# Editing a minibinder against a bacterial archease

The binder covered a patch where a helix of the target, a bacterial archease domain-containing protein, ran beside a stretch of loop and strand. The helix offered acidic side chains followed by small, aromatic and aliphatic ones, and the neighboring stretch mixed charges with another aromatic ring.

Target sequence: MKFQYFPHTADIRMKVEGSSFMEIMVAGILGMANILKEDICNSEDSFEIKSNIVLKATDQTCLLIDFLSEVLSHSYLEKSIYCKVNFIKLTATDIIADIYGKKTIGFDEEIKAVTYHEAEVVKTNGNTWETFIIFDI

Starting binder, 74 residues: MKMTLKEIIEEILKALRELKKEDNEEFRKFIKILEKVRDDEGIPKQFIRVRLNQFIHKNRFARKALKKFLRLLR

Structure prediction before any mutation:
Amino acid sequence: MKFQYFPHTADIRMKVEGSSFMEIMVAGILGMANILKEDICNSEDSFEIKSNIVLKATDQTCLLIDFLSEVLSHSYLEKSIYCKVNFIKLTATDIIADIYGKKTIGFDEEIKAVTYHEAEVVKTNGNTWETFIIFDI
Amino acid sequence: MKMTLKEIIEEILKALRELKKEDNEEFRKFIKILEKVRDDEGIPKQFIRVRLNQFIHKNRFARKALKKFLRLLR
Repeated sequence: MKFQYFPHTADIRMKVEGSSFMEIMVAGILGMANILKEDICNSEDSFEIKSNIVLKATDQTCLLIDFLSEVLSHSYLEKSIYCKVNFIKLTATDIIADIYGKKTIGFDEEIKAVTYHEAEVVKTNGNTWETFIIFDI
Repeated sequence: MKMTLKEIIEEILKALRELKKEDNEEFRKFIKILEKVRDDEGIPKQFIRVRLNQFIHKNRFARKALKKFLRLLR
């Protein structure tokens, strides 16, 4: 599981990679959190904020983007940043999950949208799962 | 004279209702979310923007009626 930033005019282009669909979901959460506030998820503290997410989508790509959008919306609603996820159900089209985070005083960067642009969840020749995710800033 | 967040939400609700899709589950859910939050002065505009963008993507036929509100929520 890993994430990488790439330079992009007017937005942030992130690549996530992992050995499973679940791993790229976790990498997506961590990468997005790091945009919102650098290193906030590196702390050893407990995560006092919990939210539940229930989602359906038509495919894995839409499910990933919709999930990150839902987490982002919770971050704004709760003035918090989510760093951990427990998947109760995760299929190619369905999520039931608990997300865990902590309150923050402000964000380093505001994300206006998690876009579908360039997103395509694929399994590569090396059995690595990957996609690009573009954030509108 | 800039619109308040409440006024923007009311205009979004008006636009959604004019599309006359009351039997569409996605419309009903989004309308219910907006109705619940429109009087909450603590709701950040970013929450509304993320939800609106997501709704428009899932309901592309409504984009023309709703895309202007994304600009207002910048």

The binder met this surface mainly through its third helix. Structures and outcomes alike were computed rather than measured, with each effect read from how the predicted interfaces compared. Every mutant was built on the incumbent, the best design so far, and judged against it. Edited residues always belonged to the binder.

## 1. F47N + K58Y + R74Q

F47 lay against target S73 and L77, K58 formed a salt bridge with target D66, and the terminal R74 touched the like-charged target K112. The mutant ranked worse, and its placement became uncertain. Giving up both a hydrophobic contact and a charge pair was a plausible cause, though the edits could not be separated.

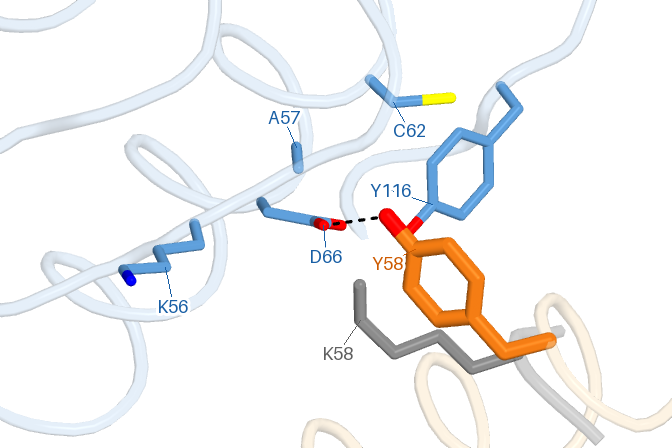
K58Y near target D66 and Y116, with the old side chain gray, the new one orange and target residues blue. Throughout, dashed lines are the polar contacts of just the one model drawn; the description keeps to bonds found in a majority of the models.

## 2. F47H + N53F

F47 covered target S73 and L77, while N53 only grazed target A113. This pair was inferior by the score and gave no reliable binding mode. Histidine may have been too polar beside the leucine, or phenylalanine too bulky at position 53.

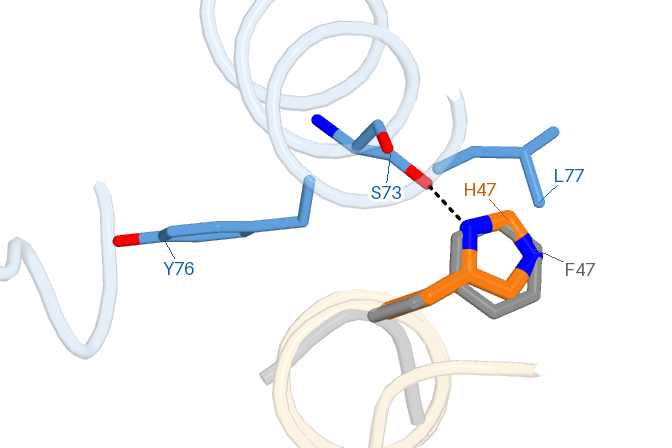
F47H beside target S73, Y76 and L77.

## 3. K2N + N53S + Q54N

K2 had no lasting contact with the target. N53 brushed target A113, and Q54 sat loosely among target D66, S69, E70 and Y116. The mutant ranked better and became the incumbent, carrying all three edits forward.

N54 now hydrogen-bonded to target D66 and Y116 and rested on S69, while N2 and S53 remained as uninvolved as their predecessors. The shorter amide at 54 probably fitted its polar partners better, although it was never tested alone.

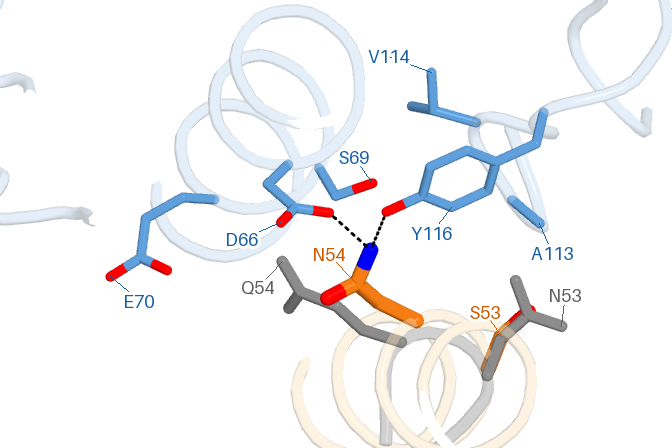
Q54N and N53S facing target D66, S69, A113 and Y116.

## 4. Q46N + R49N + R74V

Q46 leaned on target Y76 and E110 and hydrogen-bonded to the latter. R49 lay along target K112, with R74 nearby. The edits were predicted to weaken binding greatly, and no dependable complex emerged. The shorter asparagines may have fallen short of their partners, outweighing any relief from removing a repulsive charge.

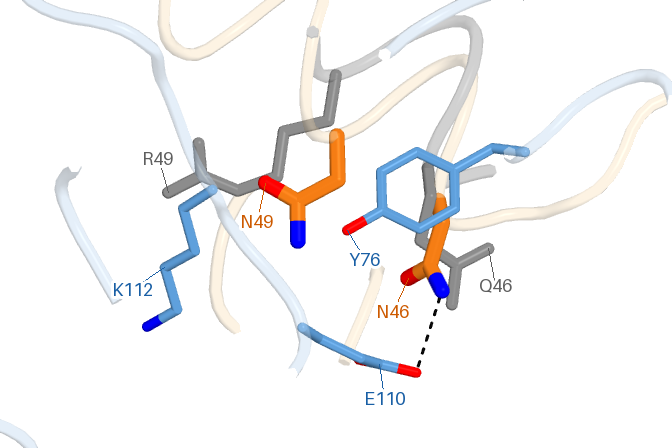
Q46N and R49N near target Y76, E110 and K112.

## 5. P44N + R74K

P44, in the loop before the third helix, touched target Y76 and L77, and R74 remained close to target K112. The mutant ranked worse.

N44 kept Y76 and hydrogen-bonded to target E110 but left L77, while K74 hardly reached K112. Binder R49 gained a salt bridge with target D136, yet Q46 lost its E110 hydrogen bond, and V50 and K58 each lost some packing. Proline's rigid, nonpolar ring may have helped seat the helix.

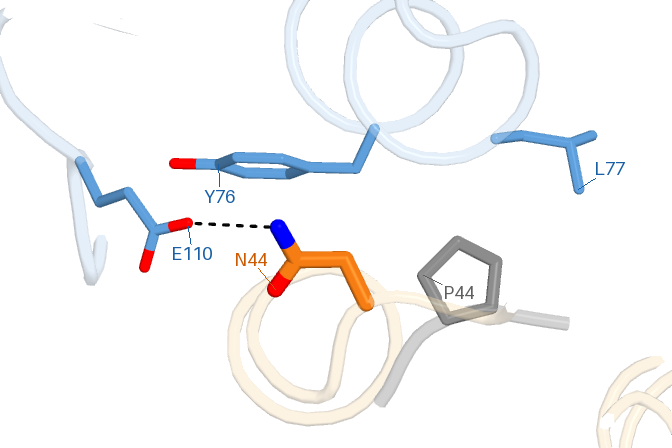
P44N beside target Y76, L77 and E110.

## 6. I43R + V50E

I43 skimmed target L77, whereas V50 nestled among target S69, L72, S73 and Y76. By the score this mutant was far inferior, with no trustworthy placement. Burying a carboxylate where valine had been was the likelier problem, since charged groups give up water at a high cost, but I43R may have contributed.

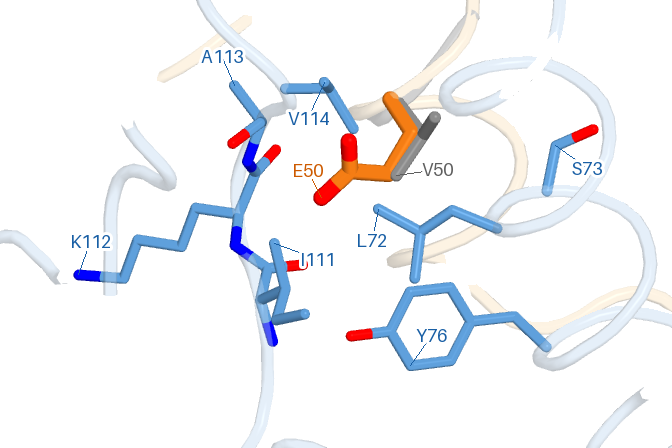
V50E overlaid on the incumbent's pose, among target L72, S73 and Y76.

## 7. Q46E

Q46 touched target Y76 and hydrogen-bonded to target E110. Replacing it was predicted to weaken binding. E46 stayed on Y76 but brought a negative charge next to E110. Elsewhere, binder V50 left target S69 and binder K58 reached target Y116. Glutamate matches glutamine in shape, so the lost hydrogen-bond donor and added repulsion were the likely causes.

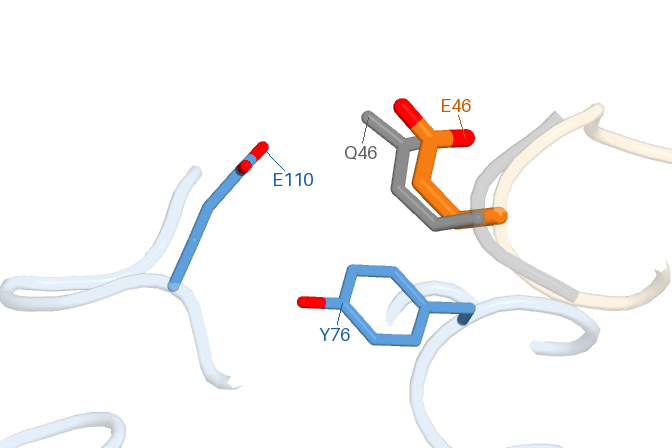
Q46E between target Y76 and E110.

## 8. N54K

N54 hydrogen-bonded to target D66 and Y116 and sat against S69. The lysine mutant ranked worse and could not be placed with confidence. A positive charge might seem suited to this acidic area, but the site apparently preferred a compact amide to a long, flexible chain.

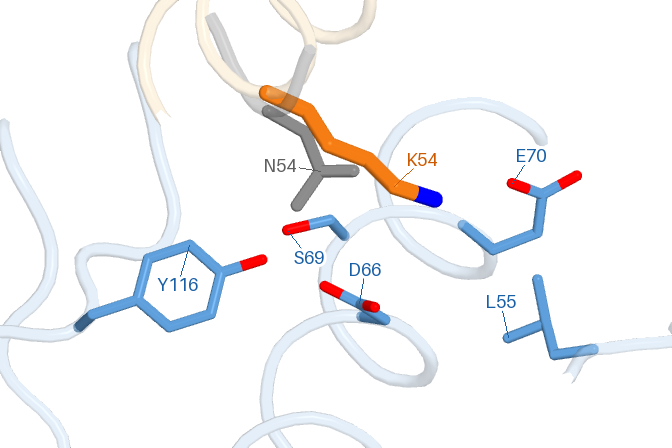
N54K near target D66, S69, E70 and Y116.

## 9. F47L + R51K

F47 rested on target S73 and L77. R51 formed a salt bridge with target E70, and both touched and hydrogen-bonded to S73. The mutant ranked about level with the incumbent, which stayed.

L47 kept both contacts, suggesting that an aromatic ring was not essential. K51 held only the salt bridge. Binder V50 slipped off target S69 and S73, and binder N54 lost its bond to target D66, losses that the ranking did not reflect.

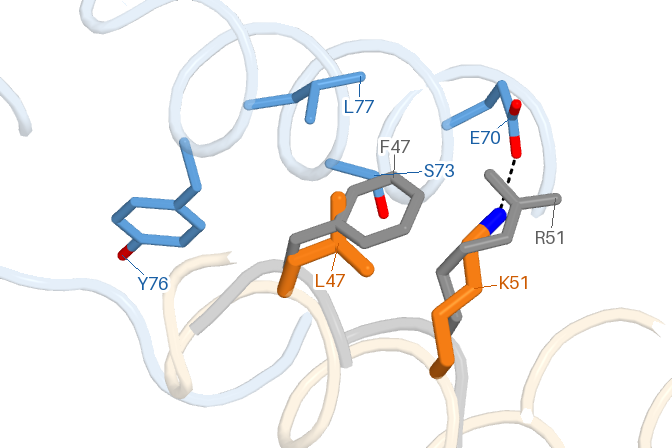
F47L and R51K along target E70, S73 and L77.

## 10. F47I

Here the phenylalanine over target S73 and L77 was changed alone. The result was far inferior by the score, and the binding mode was unresolved. Because leucine had been tolerated in mutant 9, hydrophobicity alone seemed insufficient. Isoleucine branches right beside the backbone, which may have fitted this spot poorly.

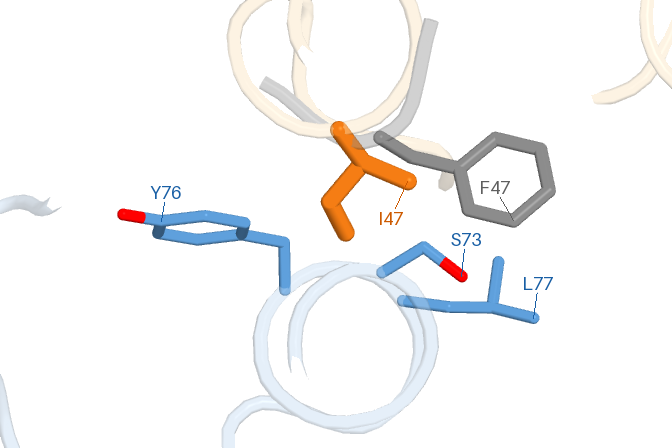
F47I superimposed on the incumbent's pose, with target S73, Y76 and L77.

## 11. K58R + R74Q

K58 touched target D66 and paired with its charge, while R74 sat near target K112. Predicted binding was essentially unchanged, and neither edit was kept. R58 reproduced the lysine's contacts, and Q74 only brushed K112. Either basic residue seemed able to serve D66, and removing the terminal repulsion brought no evident benefit.

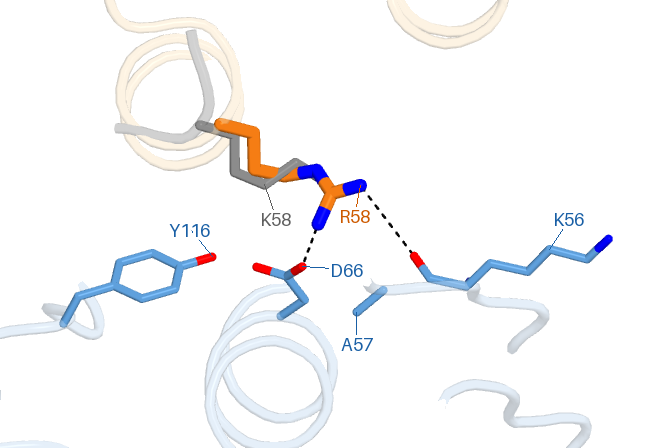
K58R near target K56, D66 and Y116.

## 12. R51D

R51 engaged target E70 and S73. With aspartate there, the design ranked far worse and lacked a credible pose. The edit put a short acid opposite an acid, presumably turning attraction into repulsion.

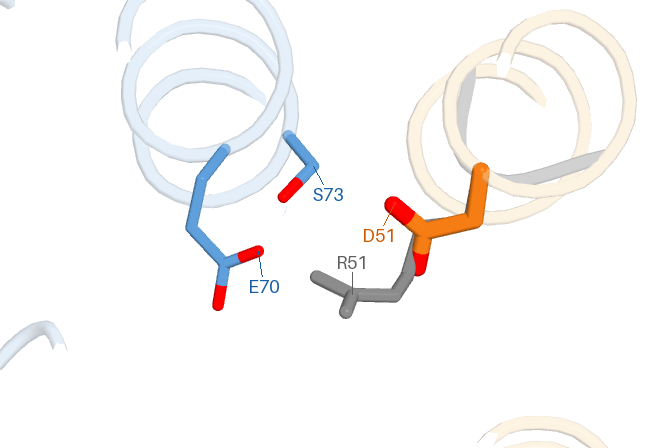
R51D laid onto the incumbent's pose, opposite target E70 and S73.

## 13. H57Q + K58R

H57 lay against target Y116, and K58 paired with target D66. This mutant was far superior by the score, and both edits passed into the new incumbent.

Q57 hydrogen-bonded to the backbone of target V114 and Y116 and lay against T115 and Y116, while R58 kept the D66 contacts. Glutamine's amide can both donate and accept hydrogen bonds, which suits an exposed strand edge. As K58R had made little difference in mutant 11, H57Q was the likelier source of the gain, though it was not tested alone.

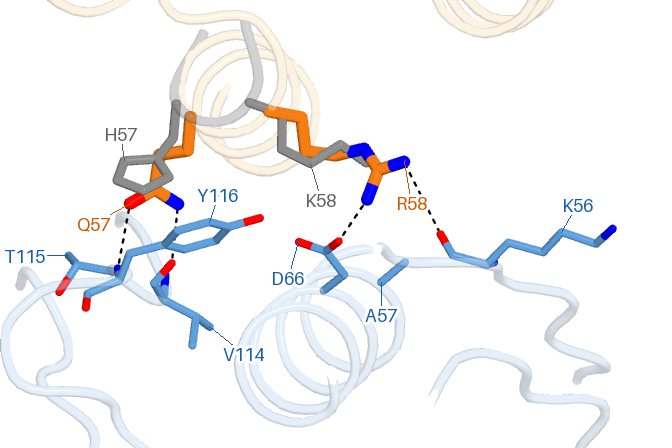
H57Q and K58R with target D66, V114, T115 and Y116.

## 14. R51K

R51 still formed its salt bridge with target E70 and its hydrogen bond to S73. Lysine was predicted to strengthen binding, and the edit was carried forward. K51 kept the salt bridge and touched S73 without the hydrogen bond, so the contacts did not explain the gain. In mutant 9 the same edit had brought no net improvement, but it had come with F47L and on an earlier incumbent.

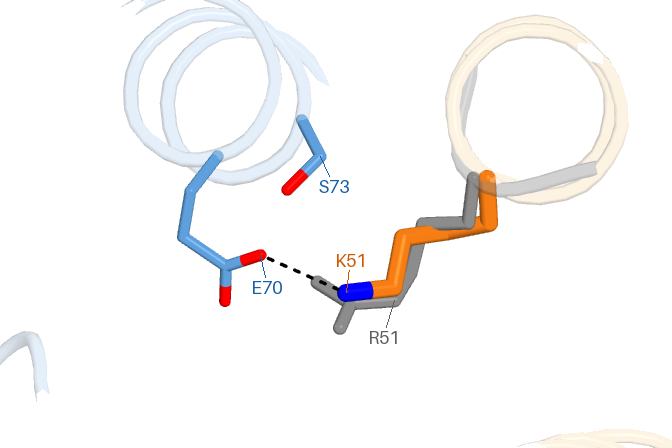
R51K facing target E70 and S73.

## 15. Q46R

Q46 continued to touch target Y76 and hydrogen-bond to E110. The arginine mutant ranked far worse. R46 nevertheless kept Y76 and formed a salt bridge with E110, and binder R49 gained a hydrogen bond to the backbone of target K112. Binder P44, however, came off Y76. The larger side chain may have disturbed that packing, though the contacts hardly accounted for so large a drop.

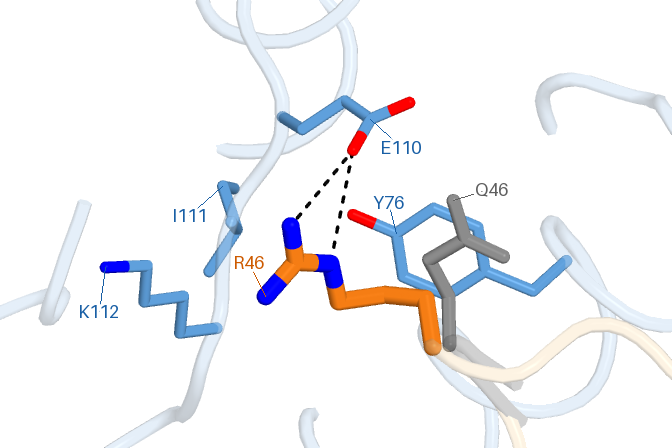
Q46R near target Y76, E110 and K112.

## 16. Q46E

The edit from mutant 7 was repeated on the current incumbent, where Q46 had the same partners, target Y76 and E110. It again proved inferior by the score. E46 retained Y76 but faced the like charge of E110. With both charges disfavored, this position appeared to suit a neutral hydrogen-bond donor.

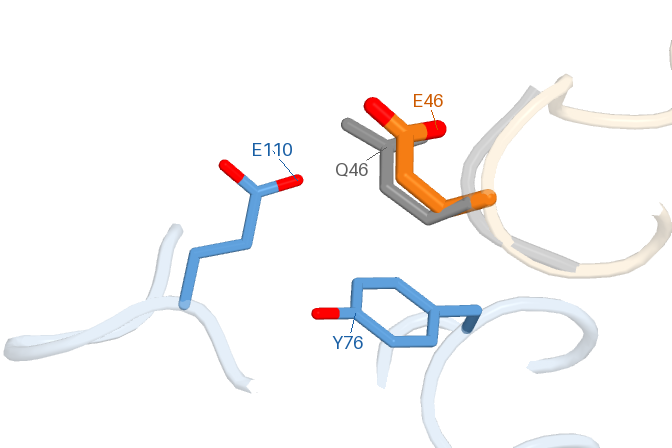
Q46E alongside target Y76 and E110.

## 17. S53K

S53 made only glancing contact with target K112 and A113. Predicted binding weakened sharply, leaving the binder's position in doubt. Lysine may have crowded the strand or been repelled by K112. Crowding would also fit mutant 2, which had phenylalanine here. A residue with few contacts can still have little room to grow.

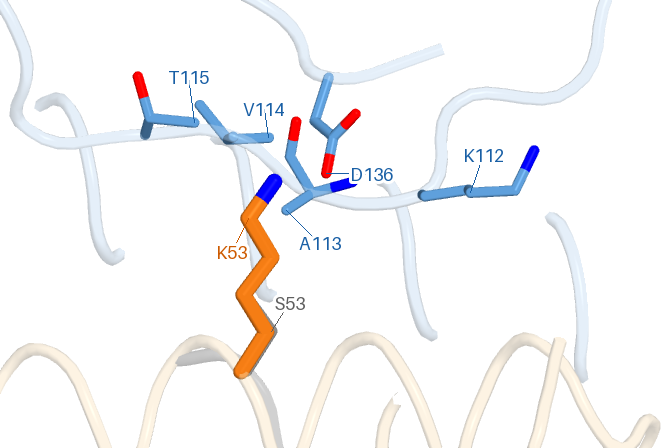
S53K overlaid on the incumbent's pose, near target K112, A113 and D136.

## 18. K32A + K36S

Both lysines sat on the binder's second helix and made no consistent contact with the target. The ranking hardly moved, and the incumbent was retained. A32 and S36 also stayed clear of the target, which probably explained the indifference.

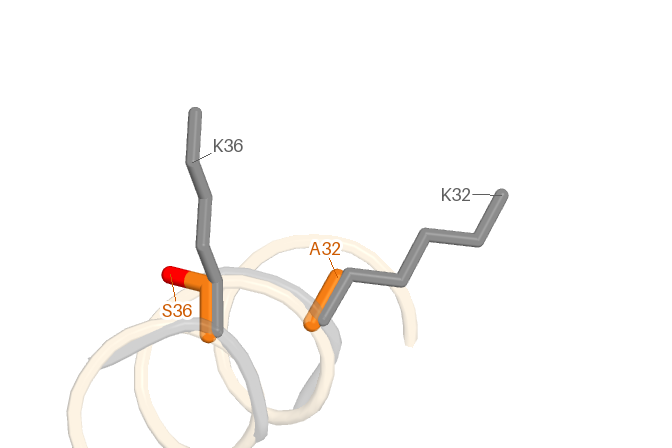
K32A and K36S, with no target residue close enough to be drawn.

## The final design

Mutant 14 was the overall best. It carried K2N + R51K + N53S + Q54N + H57Q + K58R, ranked far better than the starting design and had a confidently predicted interface.

Final sequence: MNMTLKEIIEEILKALRELKKEDNEEFRKFIKILEKVRDDEGIPKQFIRVKLSNFIQRNRFARKALKKFLRLLR

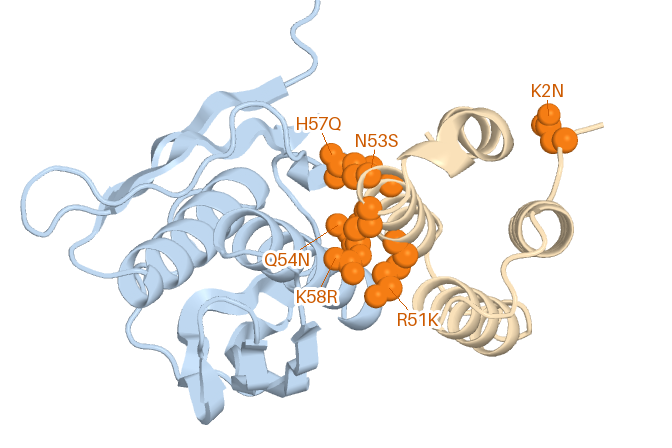
The final complex, with the target pale blue, the binder pale orange and the changed side chains as orange spheres.

## What this target wanted from a binder

The predictions favored a nonpolar cluster over the target's helix, with binder P44 on target Y76 and L77, F47 on S73 and L77, and V50 against L72, S73 and Y76. Position 47 accepted leucine alongside R51K, but not isoleucine.

They also favored positive charges opposite the target's acids. Binder position 51, best as lysine in the final setting, paired with target E70, and a basic residue at 58 paired with target D66. Binder R49 lay along target K112 and bridged to D136.

Neutral amides of the right length completed the modelled interface: binder Q46 at target E110, N54 at target D66 and S69, and Q57 at the backbone of target V114 and Y116. Position 53 did best with a small side chain, while the edits at 32 and 36 mattered little.

The predictions argued against glutamate or arginine at binder position 46, an acid at 51, lysine at 53 or 54 and, less certainly, a charge at 50. A new salt bridge did not by itself make a better-ranked design.